# Side-chain changes in an antibody Fv modelled against Paenibacillus exosporium protein C

Target, exosporium protein C from Paenibacillus (possibly a single domain of it): MVVNLLAATSSIPSRTAGGILPISVPITPQVAVLASANLTLPMDSPLDNRVELNATIGIAAIQNIPQVIFRLYRDGTPIFSSRQGLQNAAEQFYVIRLITADFNVPPGAHIYSLSVEVTGQNQPAAVAGPITLSALAFGPVSN

Starting antibody Fv: VH: QVQLKESGPGLVAPSQSLSITCTVSGFSLTDFTVNWVRQPPGKGLEWLGMINMEGDTAYNSALKSRLSISKDNSKSQVFLKMNSLHTDDTARYYCARDNLLGFAYWGQGTTLTVSS VL: DIQMTQSPASLSASVGETVTITCRASGNIDNQLAWYQQKQGKSPQLLVYYVNNLADGVPSRFSGSGSGTQYSLKINSLQPEDFGSYYCQHNYIVPYTFGGGTKLEIK

Predicted complex (target, then binder):
């Protein structure tokens, strides 16, 4: 199927592991917002569209075996979530990839956001990078 | 349309307990966090706590020992319970939907008077 | 806990004037700051989120700015419907505290 690229955006708060001050992962229901990216769809965008989302998060278990939840949002509305268990010790450091699509996005300006939270008590985790978030909007080729 | 509506007892004696219900429509409680905020007469806004999609809660530390937030997803209701009421708890109580970026939708609020 | 110090506590201004309300955080809030308007007897309404983004339906005469621990709400060319109370709030770390409020009165 032939498609048009309608718009693209990225937010790259960190390109490298250990390249930022670690962000302590808060205990649910508090979240930490890791990245936000502005995507503007042209006003003539077809409603039959999709926005493909990709995120990369470097995260570490600090103690015990944390379980973390990552969430993606359009304009503050949750559209995707995932859960990841982390091991301490030799398997302490993880690179998490989130890949999903958002559909039928209205024309105009939008903010896509990425958050993280940890479940359980005494299960500390920290984000030390990389942190990337990208969004690519595609629509059908017009007649 | 997103709507929230608080209902409660109106008047309660000191030392008793409060239960306020927030009934929501136009969205699912499995998709959004709901916050509770109060406002004493003539005073500012005070955040009380929240309950997220999965039912996890966080509370204002000053009130944590007396507060409990719960929900019933099938009834589209969020509950605020507060024990050991004082006259200082007299306020208008609001529920609000969190859209990650701020509280975009608020109920009209319900007034609680704590009076002996 | 992060405290939000809002100033001034009250403000008198005429229609057509420009006013600025400030909000100071006691610690890092990573630009997670919102502004609310509350008219007498009504629920608060979100005006600005994430420092400088206008909520839907908010007139362009409102603008937010700031970074670090210092933030401002600016209202250009005041209209009669703009009087009421204004609150800032952070949502960075629990508790999600509000500023003490600014009562805007029209002369």
């Amino acid at each position: 199927m032939v498609v048009n690229l309608l718009a693209a955006t990225s937010s790259i708060p960190s390109r490298t592991a250990g390249g930022i001050l670690p962000i302590s992962v808060p205990i649910t229901p508090q979240v930490a917002v890791l990245a936000s990216a502005n995507l503007t769809l042209p006003m003539d965008s077809p409603l039959d569209n999709r926005v493909e989302l990709n995120a990369t998060i470097g995260i570490a278990a600090i103690q015990n075996i944390p379980q973390v939840i990552f969430r993606l949002y359009r304009d503050g509305t949750p559209i995707f979530s995932s859960r990841q268990g982390l091991q301490n010790a030799a398997e302490q450091f993880y690179v998490i990839r989130l890949i999903t699509a958002d559909f039928n996005v209205p024309p105009g300006a939008h903010i896509y956001s990425l958050s993280v939270e940890v479940t359980g008590q005494n299960q500390p985790a920290a984000v030390a990078g990389p942190i990337t978030l990208s969004a690519l909007a595609f629509g059908p080729v017009s007649n | 349309q997103v709507q929230l509506k608080e209902s409660g007892p109106g008047l309660v004696a000191p030392s008793q307990s409060l239960s306020i219900t927030c009934t929501v429509s136009g969205f699912s409680l499995t998709d959004f966090t709901v916050n509770w905020v109060r406002q004493p007469p003539g005073k500012g806004l005070e955040w009380l706590g929240m309950i997220n999609m999965e039912g996890d809660t966080a509370y204002n530390s000053a009130l944590k020992s007396r507060l409990s937030i719960s929900k019933d997803n099938s009834k589209s209701q969020v509950f605020l319970k507060m024990n050991s009421l004082h006259t200082d708890d007299t306020a208008r109580y609001y529920c609000a939907r969190d859209n990650l970026l701020g509280f975009a939708y608020w109920g009209q609020g319900t007034t609680l008077t704590v009076s002996s | 806990d992060i405290q939000m110090t809002q100033s001034p506590a009250s403000l008198s201004a005429s229609v057509g004037e420009t006013v600025t309300i400030t909000c100071r955080a006691s610690g890092n809030i990573d630009n997670q700051l919102a502004w609310y308007q509350q008219k007498q007897g009504k629920s608060p309404q979100l005006l600005v989120y994430y420092v400088n983004n206008l909520a839907d339906g908010v007139p362009s005469r409102f603008s937010g700015s700031g970074s670090g621990t210092q933030y401002s709400l600016k209202i250009n060319s005041l209209q009669p419907e703009d009087f009421g109370s204004y609150y800032c709030q952070h949502n960075y770390i629990v508790p999600y505290t509000f500023g003490g409020g600014t009562k805007l009165e029209i002369k």

In the starting model, the site comprised a target loop running through Thr28, Pro29 and Gln30, the strand residue Val33, and a stretch from Arg71 to Pro78. Heavy CDR-H2 gathered around target Pro29, and heavy Glu54 formed a salt bridge with target Arg71. Heavy CDR-H3 lay over target Gly76, while light CDR-L3 met target Gln30.

All structures were predicted, and every binding outcome was computed from them rather than measured. Antibody residues are labelled heavy or light and numbered sequentially along each chain.

## 1. Light Tyr96→Arg

Against the target, the light Tyr96→Arg variant was predicted to perform far worse than the running best, here the starting design. The CDR-L3 tyrosine had only grazed target Gln30 and Val31, and the arginine variant could not be placed reliably on the target. Such faint contacts did not explain so large a loss. This position usually lies where the two variable domains meet, so replacing a ring with a flexible, charged side chain may have disturbed the support for the binding loops. The change was discarded.

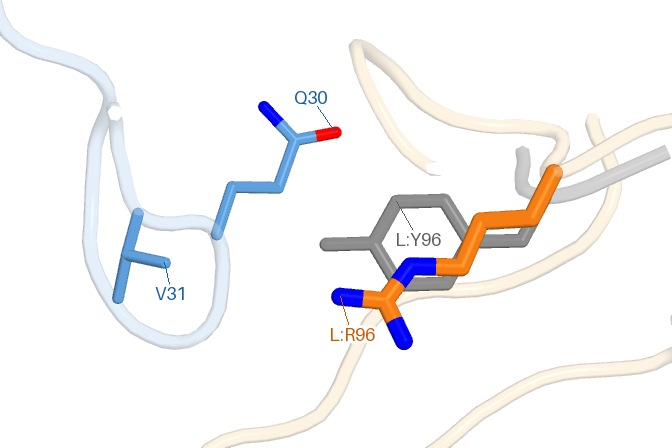
Light Tyr96→Arg is shown with the old side chain in gray, the new one in orange, and target Gln30 and Val31 in blue. Only one of the repeated predictions is pictured each time, with dashes for its possible hydrogen bonds; the text goes by what most predictions agree on, which may be fewer bonds.

## 2. Heavy Asp31→Glu and light Tyr49→Ser

The binder bearing heavy Asp31→Glu and light Tyr49→Ser was predicted to engage the target about as tightly as the running best did. In heavy CDR-H1, either acid merely brushed target Pro78. In the light framework, serine gave up the tyrosine's marginal contact with target Ile111, while heavy Leu101 came to rest against that residue. Both positions appeared peripheral, although opposing effects could have cancelled. Neither change was kept.

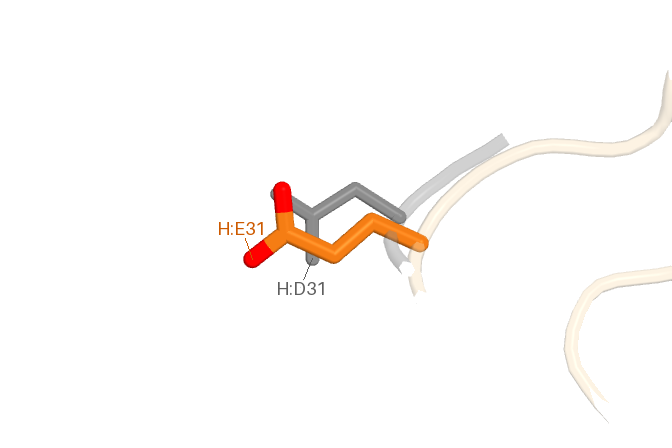
Heavy Asp31→Glu is shown, with no target residue near enough to be drawn.

## 3. Heavy Leu101→Phe

For the heavy Leu101→Phe variant, the predicted strength of binding grew. The CDR-H3 leucine had lain against target Gly76, whereas phenylalanine reached the target strand residues Val33 and Ser113. The larger, flat ring probably covered this surface more fully, with the valine offering a nonpolar partner. This design became the running best.

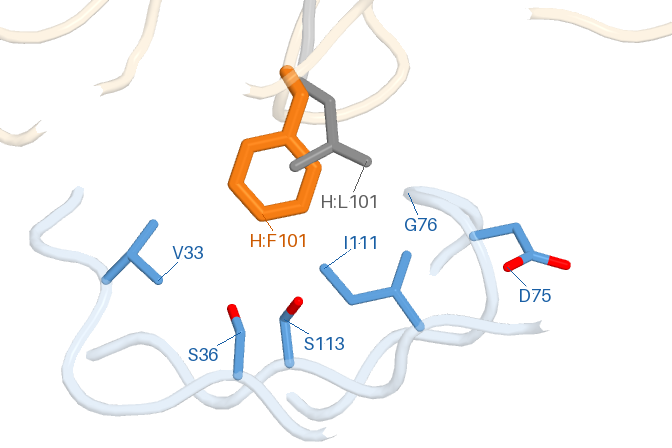
Heavy Leu101→Phe is shown among target Val33, Ser36, Asp75, Gly76, Ile111 and Ser113.

## 4. Light Tyr49→Phe and Tyr92→Ile

The variant with light Tyr49→Phe and Tyr92→Ile was computed to perform worse against the target than the running best. Light Tyr49 had skimmed target Asp75 and Ile111, and phenylalanine retained only the latter contact. In CDR-L3, light Tyr92 had lightly touched target Gln30 and Val31, whereas isoleucine made a backbone hydrogen bond to Gln30. That bond did not account for the decline, and the cost could not be assigned to either change alone. Both were dropped.

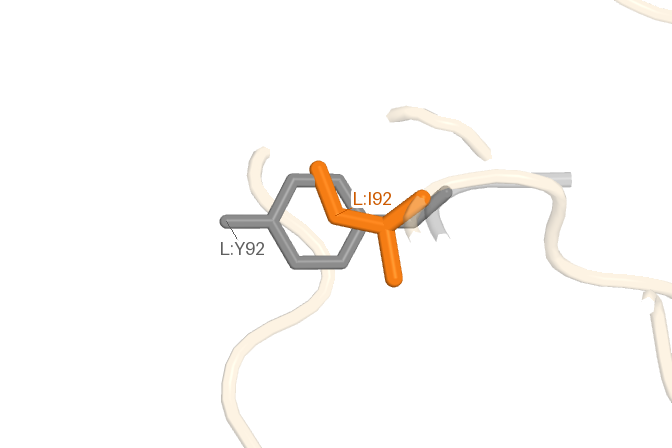
Light Tyr92→Ile is shown, with no target residue within drawing distance.

## 5. Light Tyr49→Leu and Tyr92→Phe

The binder bearing light Tyr49→Leu and Tyr92→Phe was expected to engage the target less tightly than the running best did. Light Leu49 lost the tyrosine's faint contacts with target Asp75 and Ile111. Light Phe92 replaced glancing contacts at target Gln30 and Val31 with a backbone hydrogen bond to Gln30, and heavy Asp56 gained a hydrogen bond to target Thr28.

Again, new hydrogen bonds did not guarantee improvement. Because light Tyr49 had been replaced without evident cost in design 2, losing light Tyr92 was the likelier common cause, though that earlier design lacked heavy Phe101. Both tyrosines stayed.

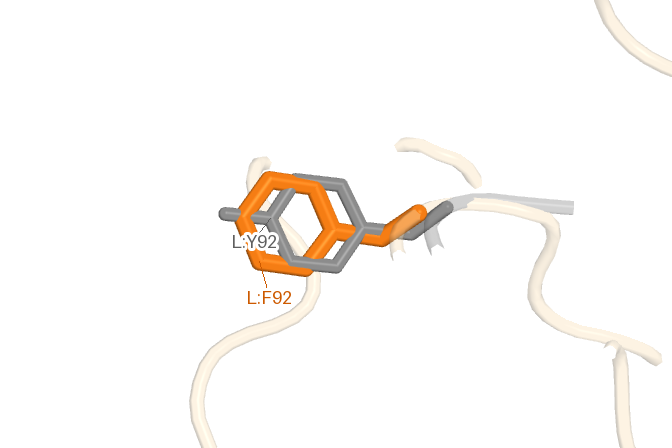
Light Tyr92→Phe is shown without target residues, none being close enough to draw.

## 6. Light Val94→Gly

With light Val94→Gly, the modelled strength of binding increased. This CDR-L3 position bonded to target Gln30 through its backbone both before and after the side chain was removed. Elsewhere, light Asp30 settled against target Ile23, and light Gln32 contacted target Ala32 and hydrogen-bonded to the backbone of target Val31. Heavy Phe32 left target Pro78, heavy Leu100 left target Gly76, and heavy Asn52 lost its hydrogen bond to target Thr28.

Glycine's small size or backbone freedom may have let the Fv shift toward its light-chain side. The change was carried forward.

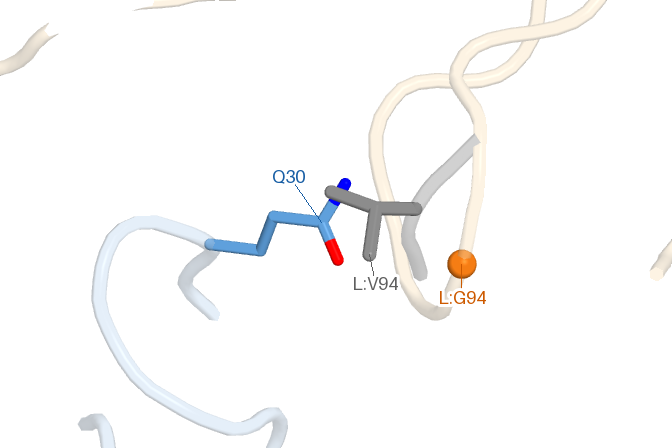
Light Val94→Gly is shown beside target Gln30, with the old binder superimposed on the new pose.

## 7. Light Asp30→Asn and Tyr50→Leu

Against the target, the variant with light Asp30→Asn and Tyr50→Leu was predicted to outperform the running best. In CDR-L1, aspartate had rested on target Ile23, whereas asparagine hydrogen-bonded to the backbone of target Val33. In CDR-L2, leucine preserved the tyrosine's packing against target Val33 but could not retain its hydrogen bond to that residue's backbone. Contacts of light Tyr92 with target Ile23 and of light Ile93 with target Ser24 also disappeared.

The role of bonding to target Val33 thus passed between loops. A neutral amide, able to donate a hydrogen bond, plausibly suited this largely nonpolar patch and its exposed backbone better than a carboxylate did. Neither change was tested alone, and both entered the running best.

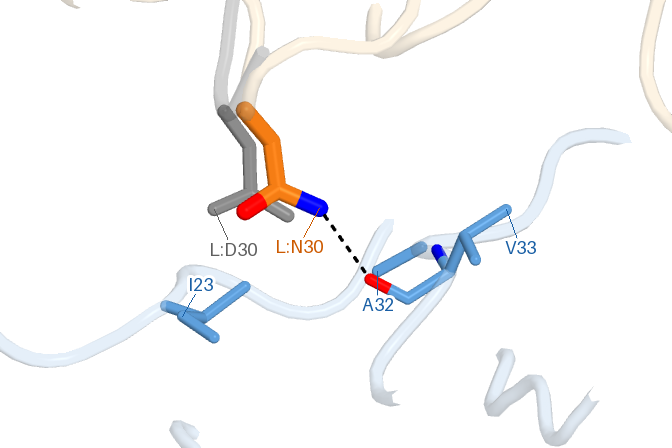
Light Asp30→Asn is shown with target Ile23, Ala32 and Val33.

## 8. Heavy Asp31→Asn

The binder bearing heavy Asp31→Asn was computed to hold the target about as tightly as the running best did. Acid and amide alike only grazed target Pro78, suggesting that charge mattered little at this edge of the interface. The change was not retained.

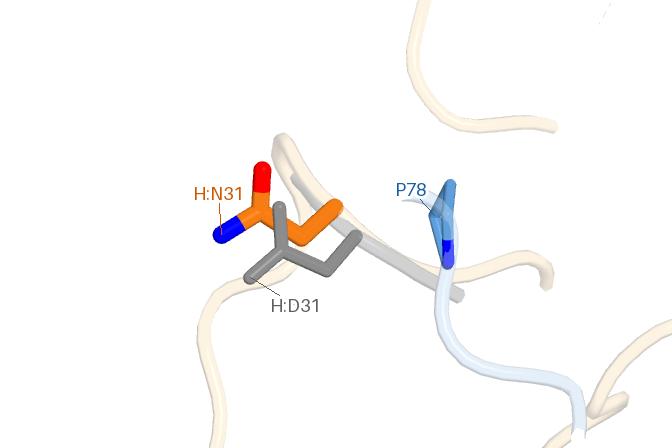
Heavy Asp31→Asn is shown near target Pro78.

## 9. Heavy Asp31→Pro

For the heavy Asp31→Pro variant, the predicted strength of binding persisted at about the same level. The slight contact with target Pro78 remained. Proline restricts the backbone and removes its amide hydrogen, so this CDR-H1 position seemed undemanding in geometry as well as charge. The running best kept aspartate.

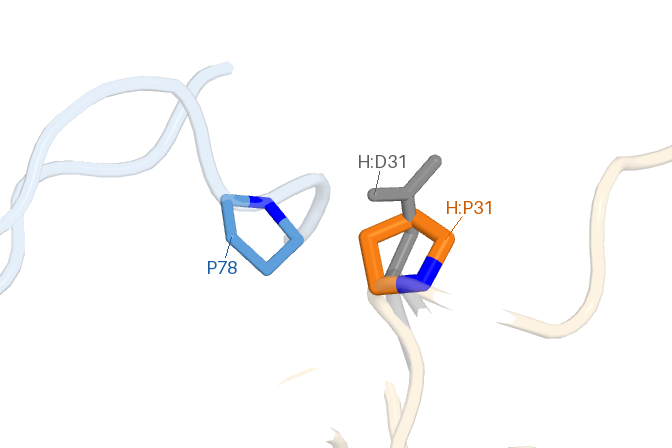
Heavy Asp31→Pro is shown alongside target Pro78.

## 10. Heavy Thr57→Gly

The heavy Thr57→Gly variant was predicted to perform on par with the running best. Both residues made only glancing contact with target Pro29. Neighbouring CDR-H2 residues supplied the packing around that proline, which probably made the threonine side chain dispensable. The change was set aside.

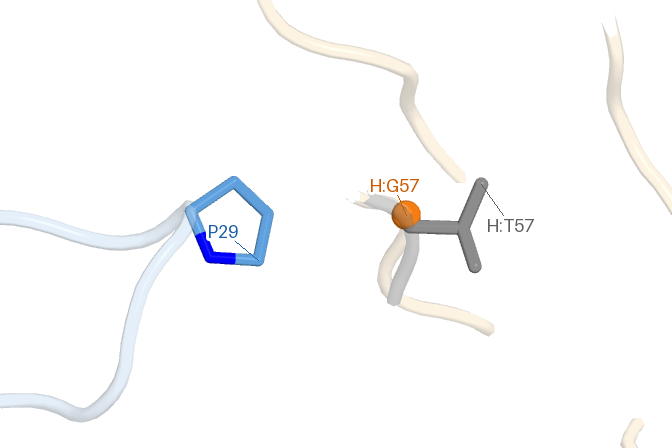
Heavy Thr57→Gly is shown next to target Pro29.

## 11. Heavy Asp56→Glu

With heavy Asp56→Glu, the binder was expected to engage the target roughly as tightly as the running best did. Either CDR-H2 acid lay against target Thr28 and Pro29. The extra methylene preserved the charge and reached no new partner, consistent with the unchanged outcome. Aspartate was retained.

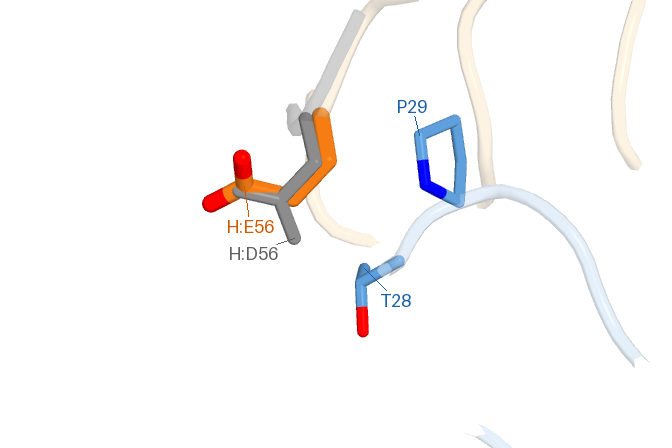
Heavy Asp56→Glu is shown with target Thr28 and Pro29.

## 12. Heavy Leu100→Phe

For the heavy Leu100→Phe variant, the computed strength of binding held about steady. Although this CDR-H3 leucine had touched the target in the starting design, it had no consistent contact in the running best, and phenylalanine established none. Added bulk apparently offered little without a surface to meet, and the change was not adopted.

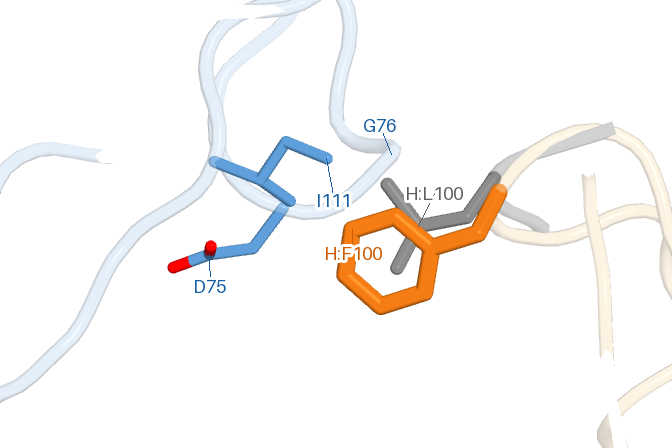
Heavy Leu100→Phe is shown with target Asp75, Gly76 and Ile111.

## 13. Heavy Phe101→Tyr

Against the target, the heavy Phe101→Tyr variant roughly matched the running best in predicted performance. By this stage the phenylalanine only skimmed target Ser113, and tyrosine instead brushed target Gly76. The added hydroxyl found no evident hydrogen-bond partner on the target, which may explain why the rings were interchangeable. Phenylalanine stayed.

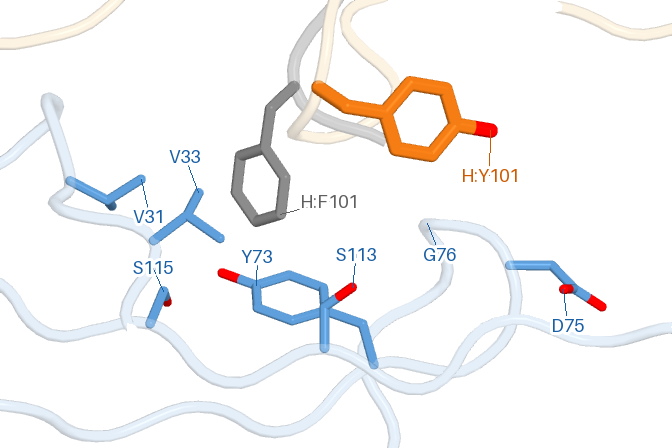
Heavy Phe101→Tyr is shown among target Val31, Val33, Tyr73, Asp75, Gly76, Ser113 and Ser115.

## 14. Heavy Phe32→Gly and Leu100→Arg

The binder bearing heavy Phe32→Gly and Leu100→Arg was modelled as engaging the target about as tightly as the running best did. Glycine removed the CDR-H1 ring's contact with target Thr77. Where leucine had lacked a stable partner, arginine hydrogen-bonded to the backbone of target Pro29 and lay along target Val31 and Tyr73. Heavy Met53 also gained contact with target Pro78, as did light Tyr49 with target Ile111. These gains may have offset the lost ring, but the two changes were not separated. Neither was carried forward.

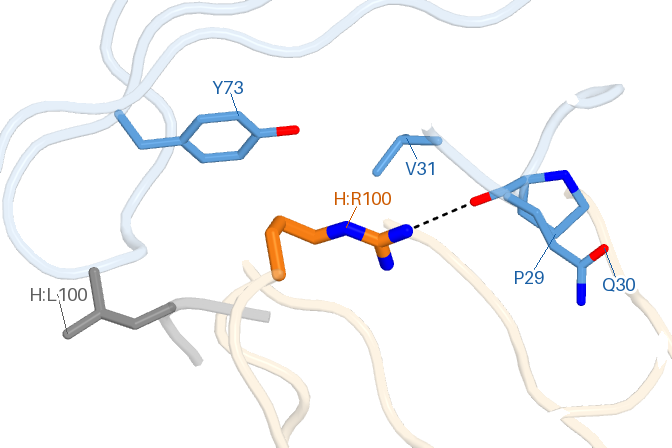
Heavy Leu100→Arg is shown with target Pro29, Gln30, Val31 and Tyr73, the old binder being overlaid on the new pose.

## The best design and what the target favored

Design 7 was the best overall, combining heavy Leu101→Phe with light Asp30→Asn, Tyr50→Leu and Val94→Gly. It was predicted to bind far better than the starting design, and its interface was modelled with confidence.

Final sequence: VH: QVQLKESGPGLVAPSQSLSITCTVSGFSLTDFTVNWVRQPPGKGLEWLGMINMEGDTAYNSALKSRLSISKDNSKSQVFLKMNSLHTDDTARYYCARDNLFGFAYWGQGTTLTVSS VL: DIQMTQSPASLSASVGETVTITCRASGNINNQLAWYQQKQGKSPQLLVYLVNNLADGVPSRFSGSGSGTQYSLKINSLQPEDFGSYYCQHNYIGPYTFGGGTKLEIK

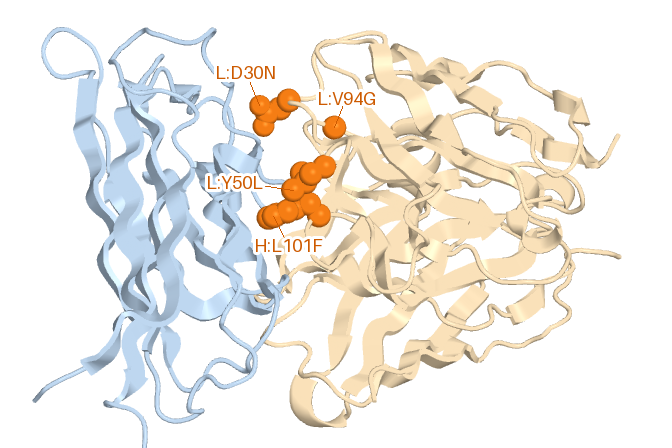
The whole final complex is shown with the target in pale blue, the binder in pale orange, and side chains that differ from the start as orange spheres.

On the light chain, the predictions favored neutral hydrogen-bonding groups facing exposed target backbone, supported by nonpolar packing. Light Asn30 bonded to the backbone of target Val33, light Gln32 to that of Val31 and Val33, and light Tyr92 to that of Ser24. Light Leu50 covered target Val33, while light Tyr92 and Ile93 met target Pro26. At target Gln30, glycine was preferred to valine at light position 94, with light Tyr96 packed against the same glutamine.

On the heavy chain, Met50, Asn52, Asp56 and Ala58 surrounded target Pro29. Heavy Glu54 paired with target Arg71, heavy Asn99 met target Gly76, and heavy Phe32 met target Thr77, although most of these positions were never varied. An aromatic ring was favored at heavy position 101, whereas the single changes at heavy positions 31, 56, 57 and 100 made little difference. The predictions argued most strongly against arginine in place of light Tyr96 and, less certainly, against replacing light Tyr92, which was tested only together with changes to light Tyr49.